The surface covered by this binder lay across neighboring helices of a TetR/AcrR family transcriptional regulator from Bacillota, where nonpolar side chains and glycines sat among charged and polar residues. The binder was a helical miniprotein of 63 residues. All structures and binding outcomes described here were computed, and none was measured in an experiment.

Target sequence: MKQSDVQKKILDTVVTAMQENQNIEKLTNRQIAERAGVNSALINYYFKSKENLLLEAVNICMGNLFEDIIQRTSTEADPLRRLKEMIQGIVSLGYKHYPLVKISILNELSDGGIGTNKMIQPILKEIFQTEKSEYELKLIAAQLLLPLQVIFLNADSYQNYLQKDLKSVEEEQEMLVETIFKNLSLVQ

Starting binder: SVFSLLRELAEEGDRTGDYSPFDAVASKFSLSTLDNLAYIARNYFGDEDLADAIEDYLERVRS

Modelled complex:
């Protein structure tokens, strides 16, 4: 059983609930199965656990965010605004689903940790064109993303250190991103 | 969705042996955009077949 419409139905049910801002961590396998129109035993069969299902759903939501930004920003004239909106969206999604996204980021970092870096390099090249070398663009990507990832993974410590409520206050999440952009001179 | 369209065309190519419809849509994107689409398909959507199809196209046009 390689690909299954049932597996997709289950995933789509959770993804839809996340997009509708529902508390998916409180959903039981039975509730998910009822909404998907499938037998609840199939959740453990395909995903092995509810946690794995929720992690896959988080990844799909992040992929949808990247797709939406790529599609919309390809028609947007200001590549700096496109990049900032992408990063703010990722940060907002991360704090909104903090326990799940923390696990997802830890898994990405254990697997090399440069996937998101590669994804933003074309936008950085569009912003800087010939002003920066490939080496410099790769380092700018790391300088943008690594502080955000470290602050996110250690949110309790950094909330105290920065005197901010990053987990609960979206405006402070936006300020964090804006400040890092400004400090990297990504304001032109 | 661009992923849904490319997936349908890749599946059609697998069935018929003719990937010309897939290639026609893929050619509308830059190579760096296609690299990103393949990465998203594989690592966020878990769609290995689509990622392989995009990477196969990239190999054809780069060679």
């Amino acid at each position: 059983m390689k690909q299954s419409d049932v597996q997709k139905k289950i995933l789509d049910t959770v993804v839809t609930a996340m997009q509708e801002n529902q508390n998916i961590e409180k959903l039981t396998n039975r509730q998910i199965a009822e909404r998907a129109g499938v037998n609840s035993a199939l959740i453990n069969y395909y995903f092995k656990s509810k946690e794995n299902l929720l992690l896959e759903a988080v990844n799909i939501c992040m992929g949808n965010l990247f797709e939406d930004i790529i599609q919309r920003t390809s028609t947007e004239a200001d590549p700096l605004r496109r990049l900032k909106e992408m990063i703010q969206g990722i940060v907002s999604l991360g704090y909104k689903h903090y326990p799940l996204v923390k696990i997802s980021i830890l898994n990405e970092l254990s697997d090399g940790g440069i996937g998101t870096n590669k994804m933003i390099q074309p936008i950085l090249k569009e912003i800087f064109q010939t002003e920066k070398s490939e080496y410099e663009l790769k380092l700018i990507a790391a300088q943008l993303l690594l502080p955000l990832q470290v602050i996110f993974l250690n949110a309790d410590s950094y909330q105290n250190y920065l005197q901010k409520d990053l987990k609960s206050v979206e405006e402070e999440q936006e300020m964090l991103v804006e400040t890092i952009f400004k400090n990297l001179s990504l304001v032109q | 969705s661009v992923f849904s369209l490319l997936r349908e065309l890749a599946e059609e190519g697998d069935r018929t042996g003719d990937y010309s419809p897939f290639d026609a849509v893929a050619s509308k994107f830059s190579l760096s955009t296609l690299d990103n689409l393949a990465y998203i398909a594989r690592n966020y959507f878990g769609d290995e077949d689509l990622a392989d199809a995009i990477e196969d196209y990239l190999e054809r046009v780069r060679s």

At the start, the binder's third helix presented N36, Y39, I40, Y44 and F45 to the target, while V2 and F3 on its first helix met target E67.

In terms of predicted binding, I40V was a large step backward from the starting design. Binder I40 had rested against target G63, F66 and M119, and with valine the binder could not be placed reliably. Valine is only one carbon smaller, which suggested that this nonpolar patch needed the full reach of isoleucine.

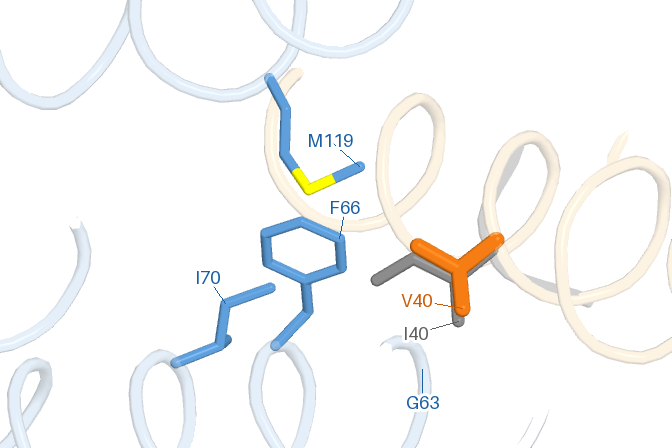
I40V is laid onto the earlier pose beside target G63, F66, I70 and M119, with the old side chain gray, the new one orange and target residues blue. In every panel, a dashed line is a polar contact in that particular model; the text follows the consensus of the predictions, so the two can differ.

Carrying F29Y+N36S, the binder was greatly improved in predicted binding over the start. In the binder's loop, F29 had made no lasting contact, whereas tyrosine hydrogen-bonded to target Q71 and touched S74. On the third helix, N36 had leaned on target I70 and M119, and the shorter serine instead hydrogen-bonded to the M119 backbone. Binder S32 also gained contact with target I123 and E126, and F3 a backbone hydrogen bond to target E67. The binder may have seated more closely, though neither mutation could be credited alone. Both were carried forward.

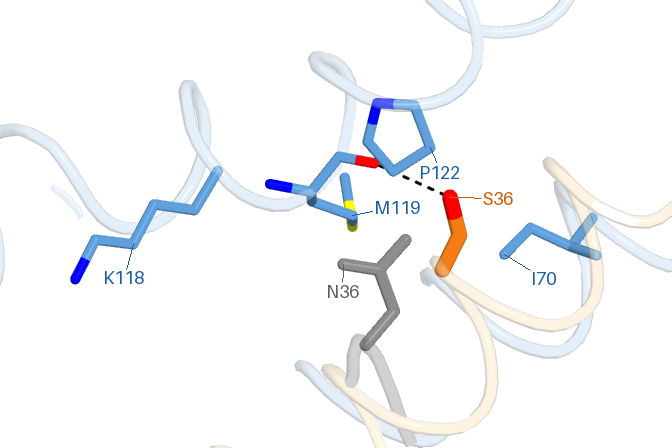
N36S is shown with target I70, K118, M119 and P122.

The S1N variant, built from the best design so far, was predicted to be neither stronger nor weaker. The binder's terminal serine had hydrogen-bonded to target E67, which asparagine only grazed. A hydrogen bond at a chain end, probably mobile and competing with water, seemed to be worth little. S1 stayed.

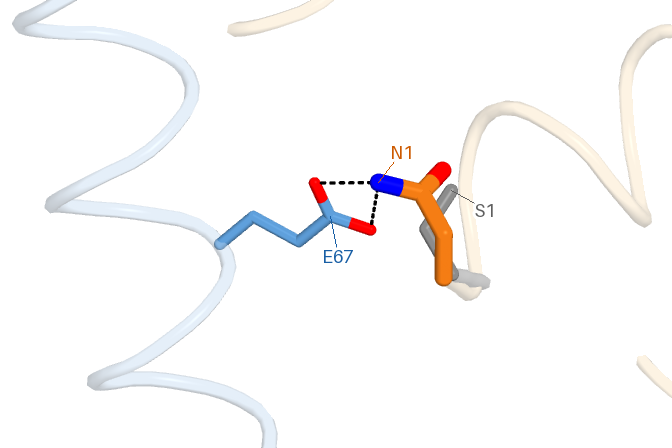
S1N is shown beside target E67.

The affinity estimate for F3L+L37P showed a steep decline from the best design so far. Binder F3 had contacted target E67, and L37 had lain against target I70, but this design had no dependable bound arrangement. Proline lacks the backbone NH that a helix uses for hydrogen bonding, making disruption of the third helix a plausible cause.

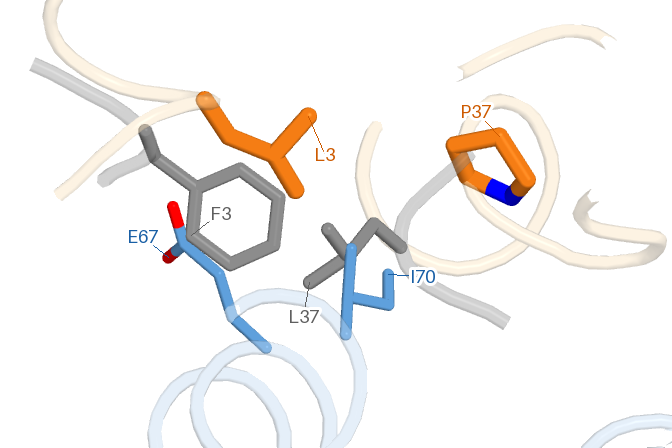
F3L+L37P is shown with target E67 and I70.

Under I40T+Y44V, modeled binding was far worse than for the best design so far. Binder I40 had covered target F66 and M119, while the Y44 ring had spread over target N59, M62, G63 and F66. With both shortened, no convincing complex emerged. Glycine leaves a flat opening on a helix that large side chains can fill, so lost coverage around target G63 was a likely explanation.

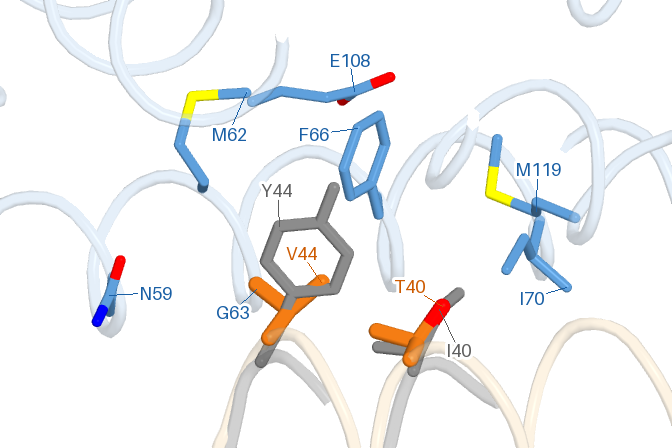
I40T+Y44V is shown with target N59, M62, G63, F66 and M119.

In terms of expected binding, S36A+I40Y was a long step back from the best design so far. Alanine touched target F66 but gave up serine's hydrogen bond to the M119 backbone, and tyrosine reached target M62 and G63 as well as F66 and M119. Although binder T33 picked up target I70, binder S32, Y39 and Y44 lost interactions with target E126, G115 and G63, respectively. The bulky ring may have displaced its neighbors, or the missing hydroxyl may have loosened the helix's seating.

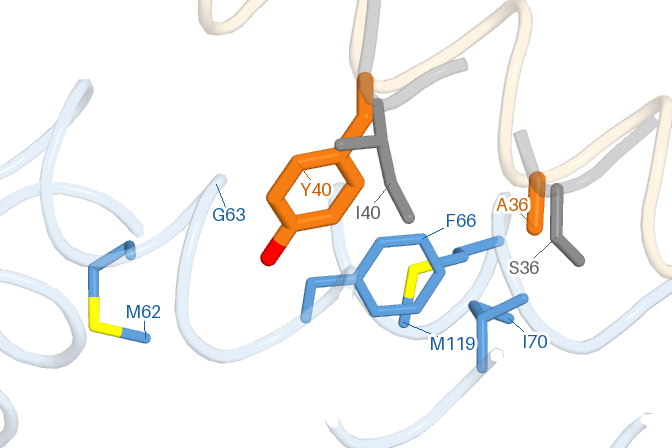
S36A+I40Y is shown with target M62, G63, F66, I70 and M119.

Carrying F3L alone, the binder was improved in computed binding relative to the best design so far. On the first helix, leucine kept the same packing and backbone hydrogen bond with target E67, so the contacts did not explain the gain. The result did point to proline as the trouble in F3L+L37P, showing how a harmful mutation can mask a useful one. F3L was kept.

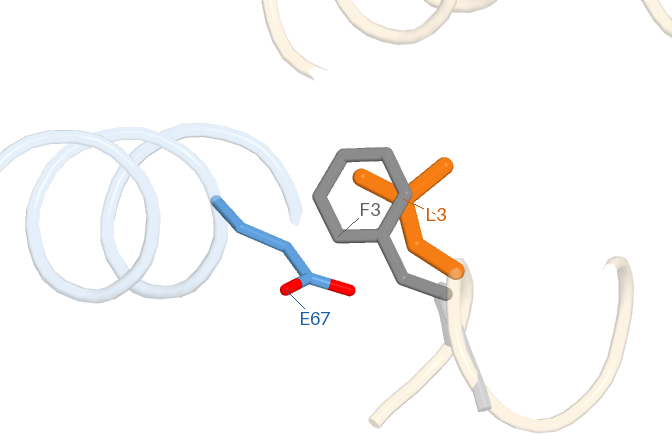
F3L is shown beside target E67.

Built from this new best design, the Y29R+Y39R variant was predicted to be a much weaker binder. Binder Y29 had touched target S74, and Y39 had lain across target G115, K118 and M119, hydrogen-bonding to the G115 backbone. The variant could not be positioned with confidence. Losing the rings may have mattered, as may placing a positive charge near target K118.

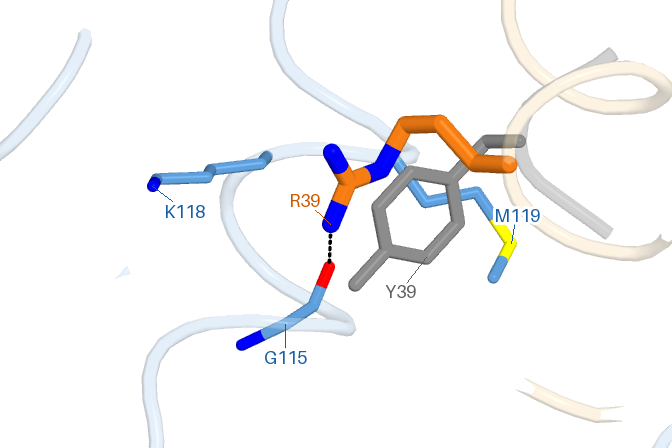
Y39R is shown with target G115, K118 and M119.

Estimated affinity for Y29Q+I40R fell far below that of the best design so far. The original residues had met target S74 and the G63, F66 and M119 patch, respectively, and their replacements left no trustworthy pose to inspect. Burying a long, charged arginine on that nonpolar patch was probably costly, although the loop mutation could have contributed.

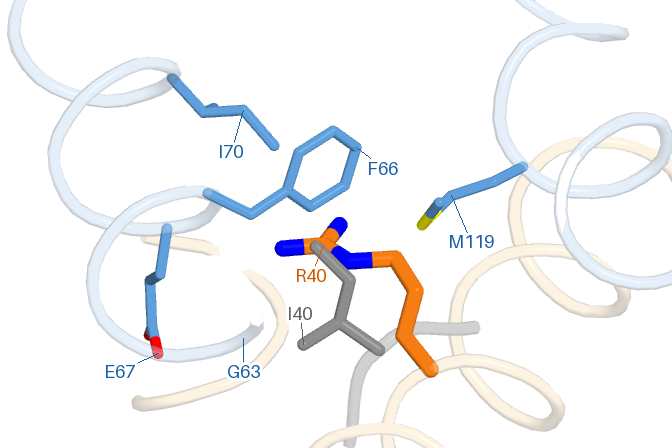
I40R is shown with target G63, F66, E67, I70 and M119.

Under S32T+Y44N, predicted binding was worse than for the best design so far. On the third helix, threonine preserved serine's hydrogen bonds to target R82 and E126 and its packing against P122, I123 and E126. Asparagine still touched target G63 and hydrogen-bonded to the N59 backbone, but no longer reached M62 or F66. The new polar bond apparently did not repay the loss of the ring.

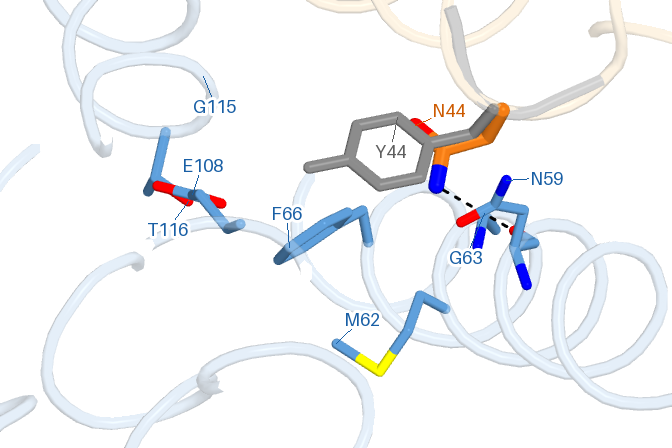
Y44N is shown with target N59, M62, G63 and F66.

In terms of modeled binding, L3N+Y39E was a major setback from the best design so far. Asparagine retained the contacts with target E67. Glutamate touched only target K118, surrendering tyrosine's hold on G115 and M119, and new contacts from binder I40 and Y44 did not rescue the design. Since designs with either charge at position 39 fared badly, aromatic coverage seemed more useful there than pairing with the lysine, though neither charge was tested alone.

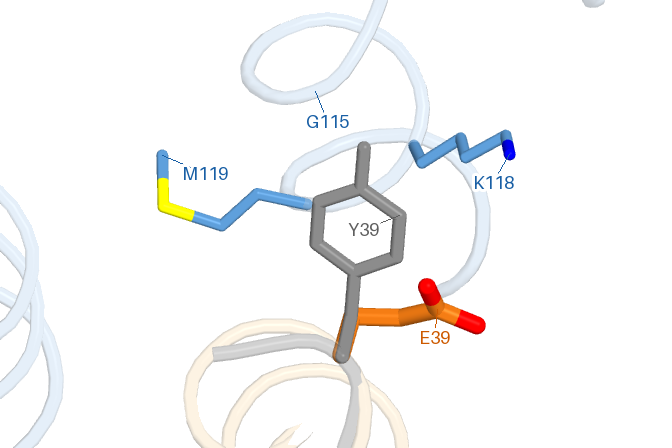
Y39E is shown with target G115, K118 and M119.

Carrying S4N+I40S, the binder was severely impaired in predicted binding compared with the best design so far. On the first helix, S4 had only brushed target E67, so asparagine had little contact to lose. Serine at position 40, however, left target F66 and M119 and scarcely reached G63. Binder V2 and S32 lost packing too, suggesting that a gap in the center could loosen distant parts of the interface.

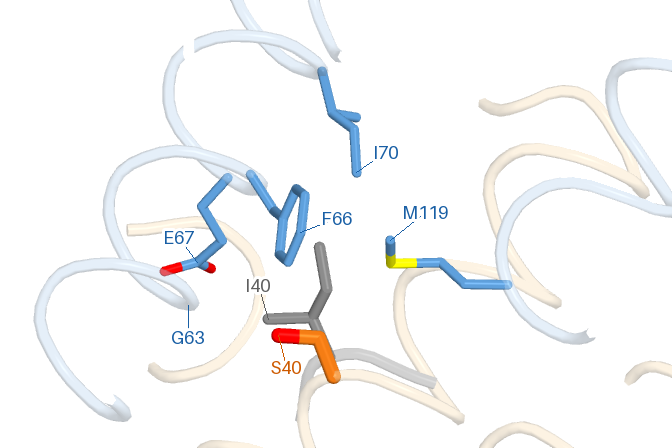
I40S is shown with target G63, F66, E67, I70 and M119.

The Y39W variant was expected to bind about as strongly as the best design so far, from which it was built. Tryptophan covered target G115, K118 and M119 and kept the hydrogen bond to the G115 backbone, while packing shifted a little elsewhere. Another aromatic hydrogen-bond donor appeared able to do the same job, but with no gain, Y39 remained.

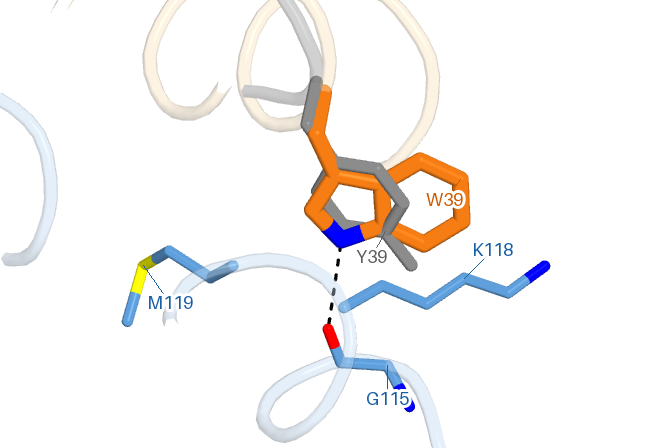
Y39W is shown with target G115, K118 and M119.

The affinity estimate for S30P+D35E showed an improvement over the best design so far. In the binder's loop, S30 had only skimmed target R82 and E126, whereas proline settled against R82. Glutamate on the third helix touched target P122 as aspartate had, and binder V2 gained a backbone hydrogen bond to target Q71. Proline may have stiffened the loop, and glutamate generally suits helices better than aspartate, but their contributions were not separated. Both were carried forward.

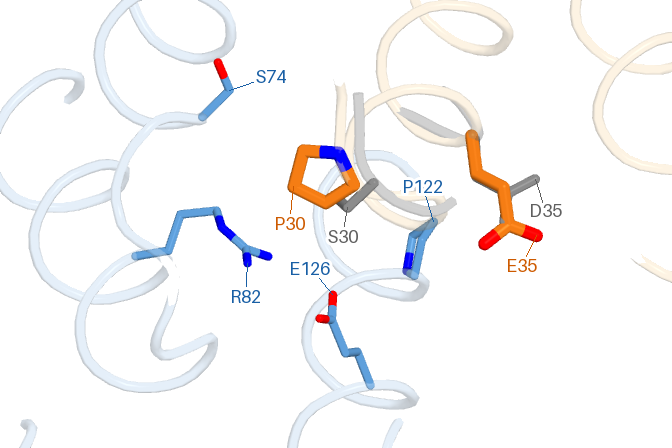
S30P+D35E is shown with target S74, R82, P122 and E126.

Under L37T+Y44Q, computed binding was far worse than for the best design so far. Threonine barely reached target I70, on which leucine had rested. Glutamine kept target G63 and F66 but lost N59 and M62, and binder V2 lost interactions with target E67 and Q71. Both mutations removed nonpolar surface from the third helix, which probably weakened its fit.

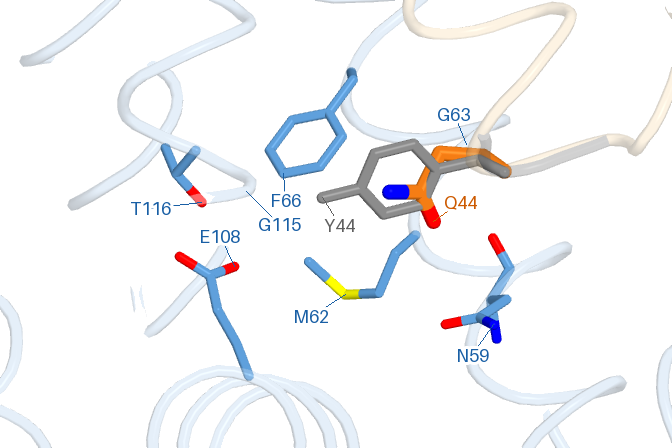
Y44Q is shown with target N59, M62, G63 and F66.

The best design overall carried F3L+F29Y+S30P+D35E+N36S. Its interface was modeled with confidence, and it was predicted to bind far better than the start.

Final binder: SVLSLLRELAEEGDRTGDYSPFDAVASKYPLSTLESLAYIARNYFGDEDLADAIEDYLERVRS

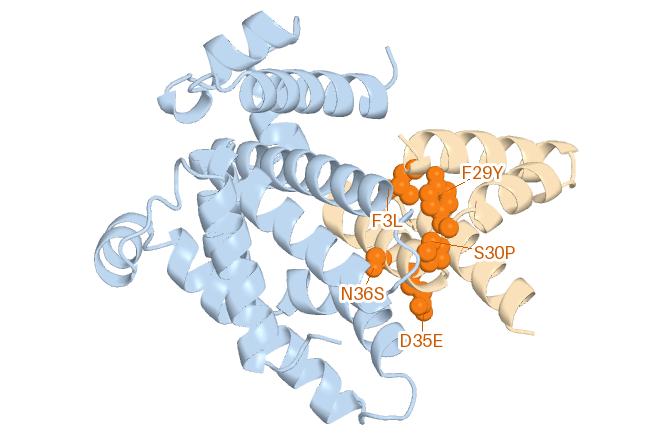
The whole final complex is shown with the target pale blue, the binder pale orange and the side chains that differ from the start as orange spheres.

The predictions favored a binder whose third helix fitted closely over target G63, F66 and M119. That meant isoleucine at binder position 40, tyrosine at 44, leucine at 37, and tyrosine or tryptophan at 39. Small hydroxyl-bearing residues supplied hydrogen bonds, from binder S36 to the target M119 backbone and from S32 to target R82 and E126. Around this center, the favored binder had L3, Y29, P30 and E35, although only L3 among these was shown to help on its own. The predictions argued against shrinking position 40 and, on the evidence of paired mutations, against enlarging it, placing charge at 39 or 40, removing the ring at 44, or putting proline inside the third helix.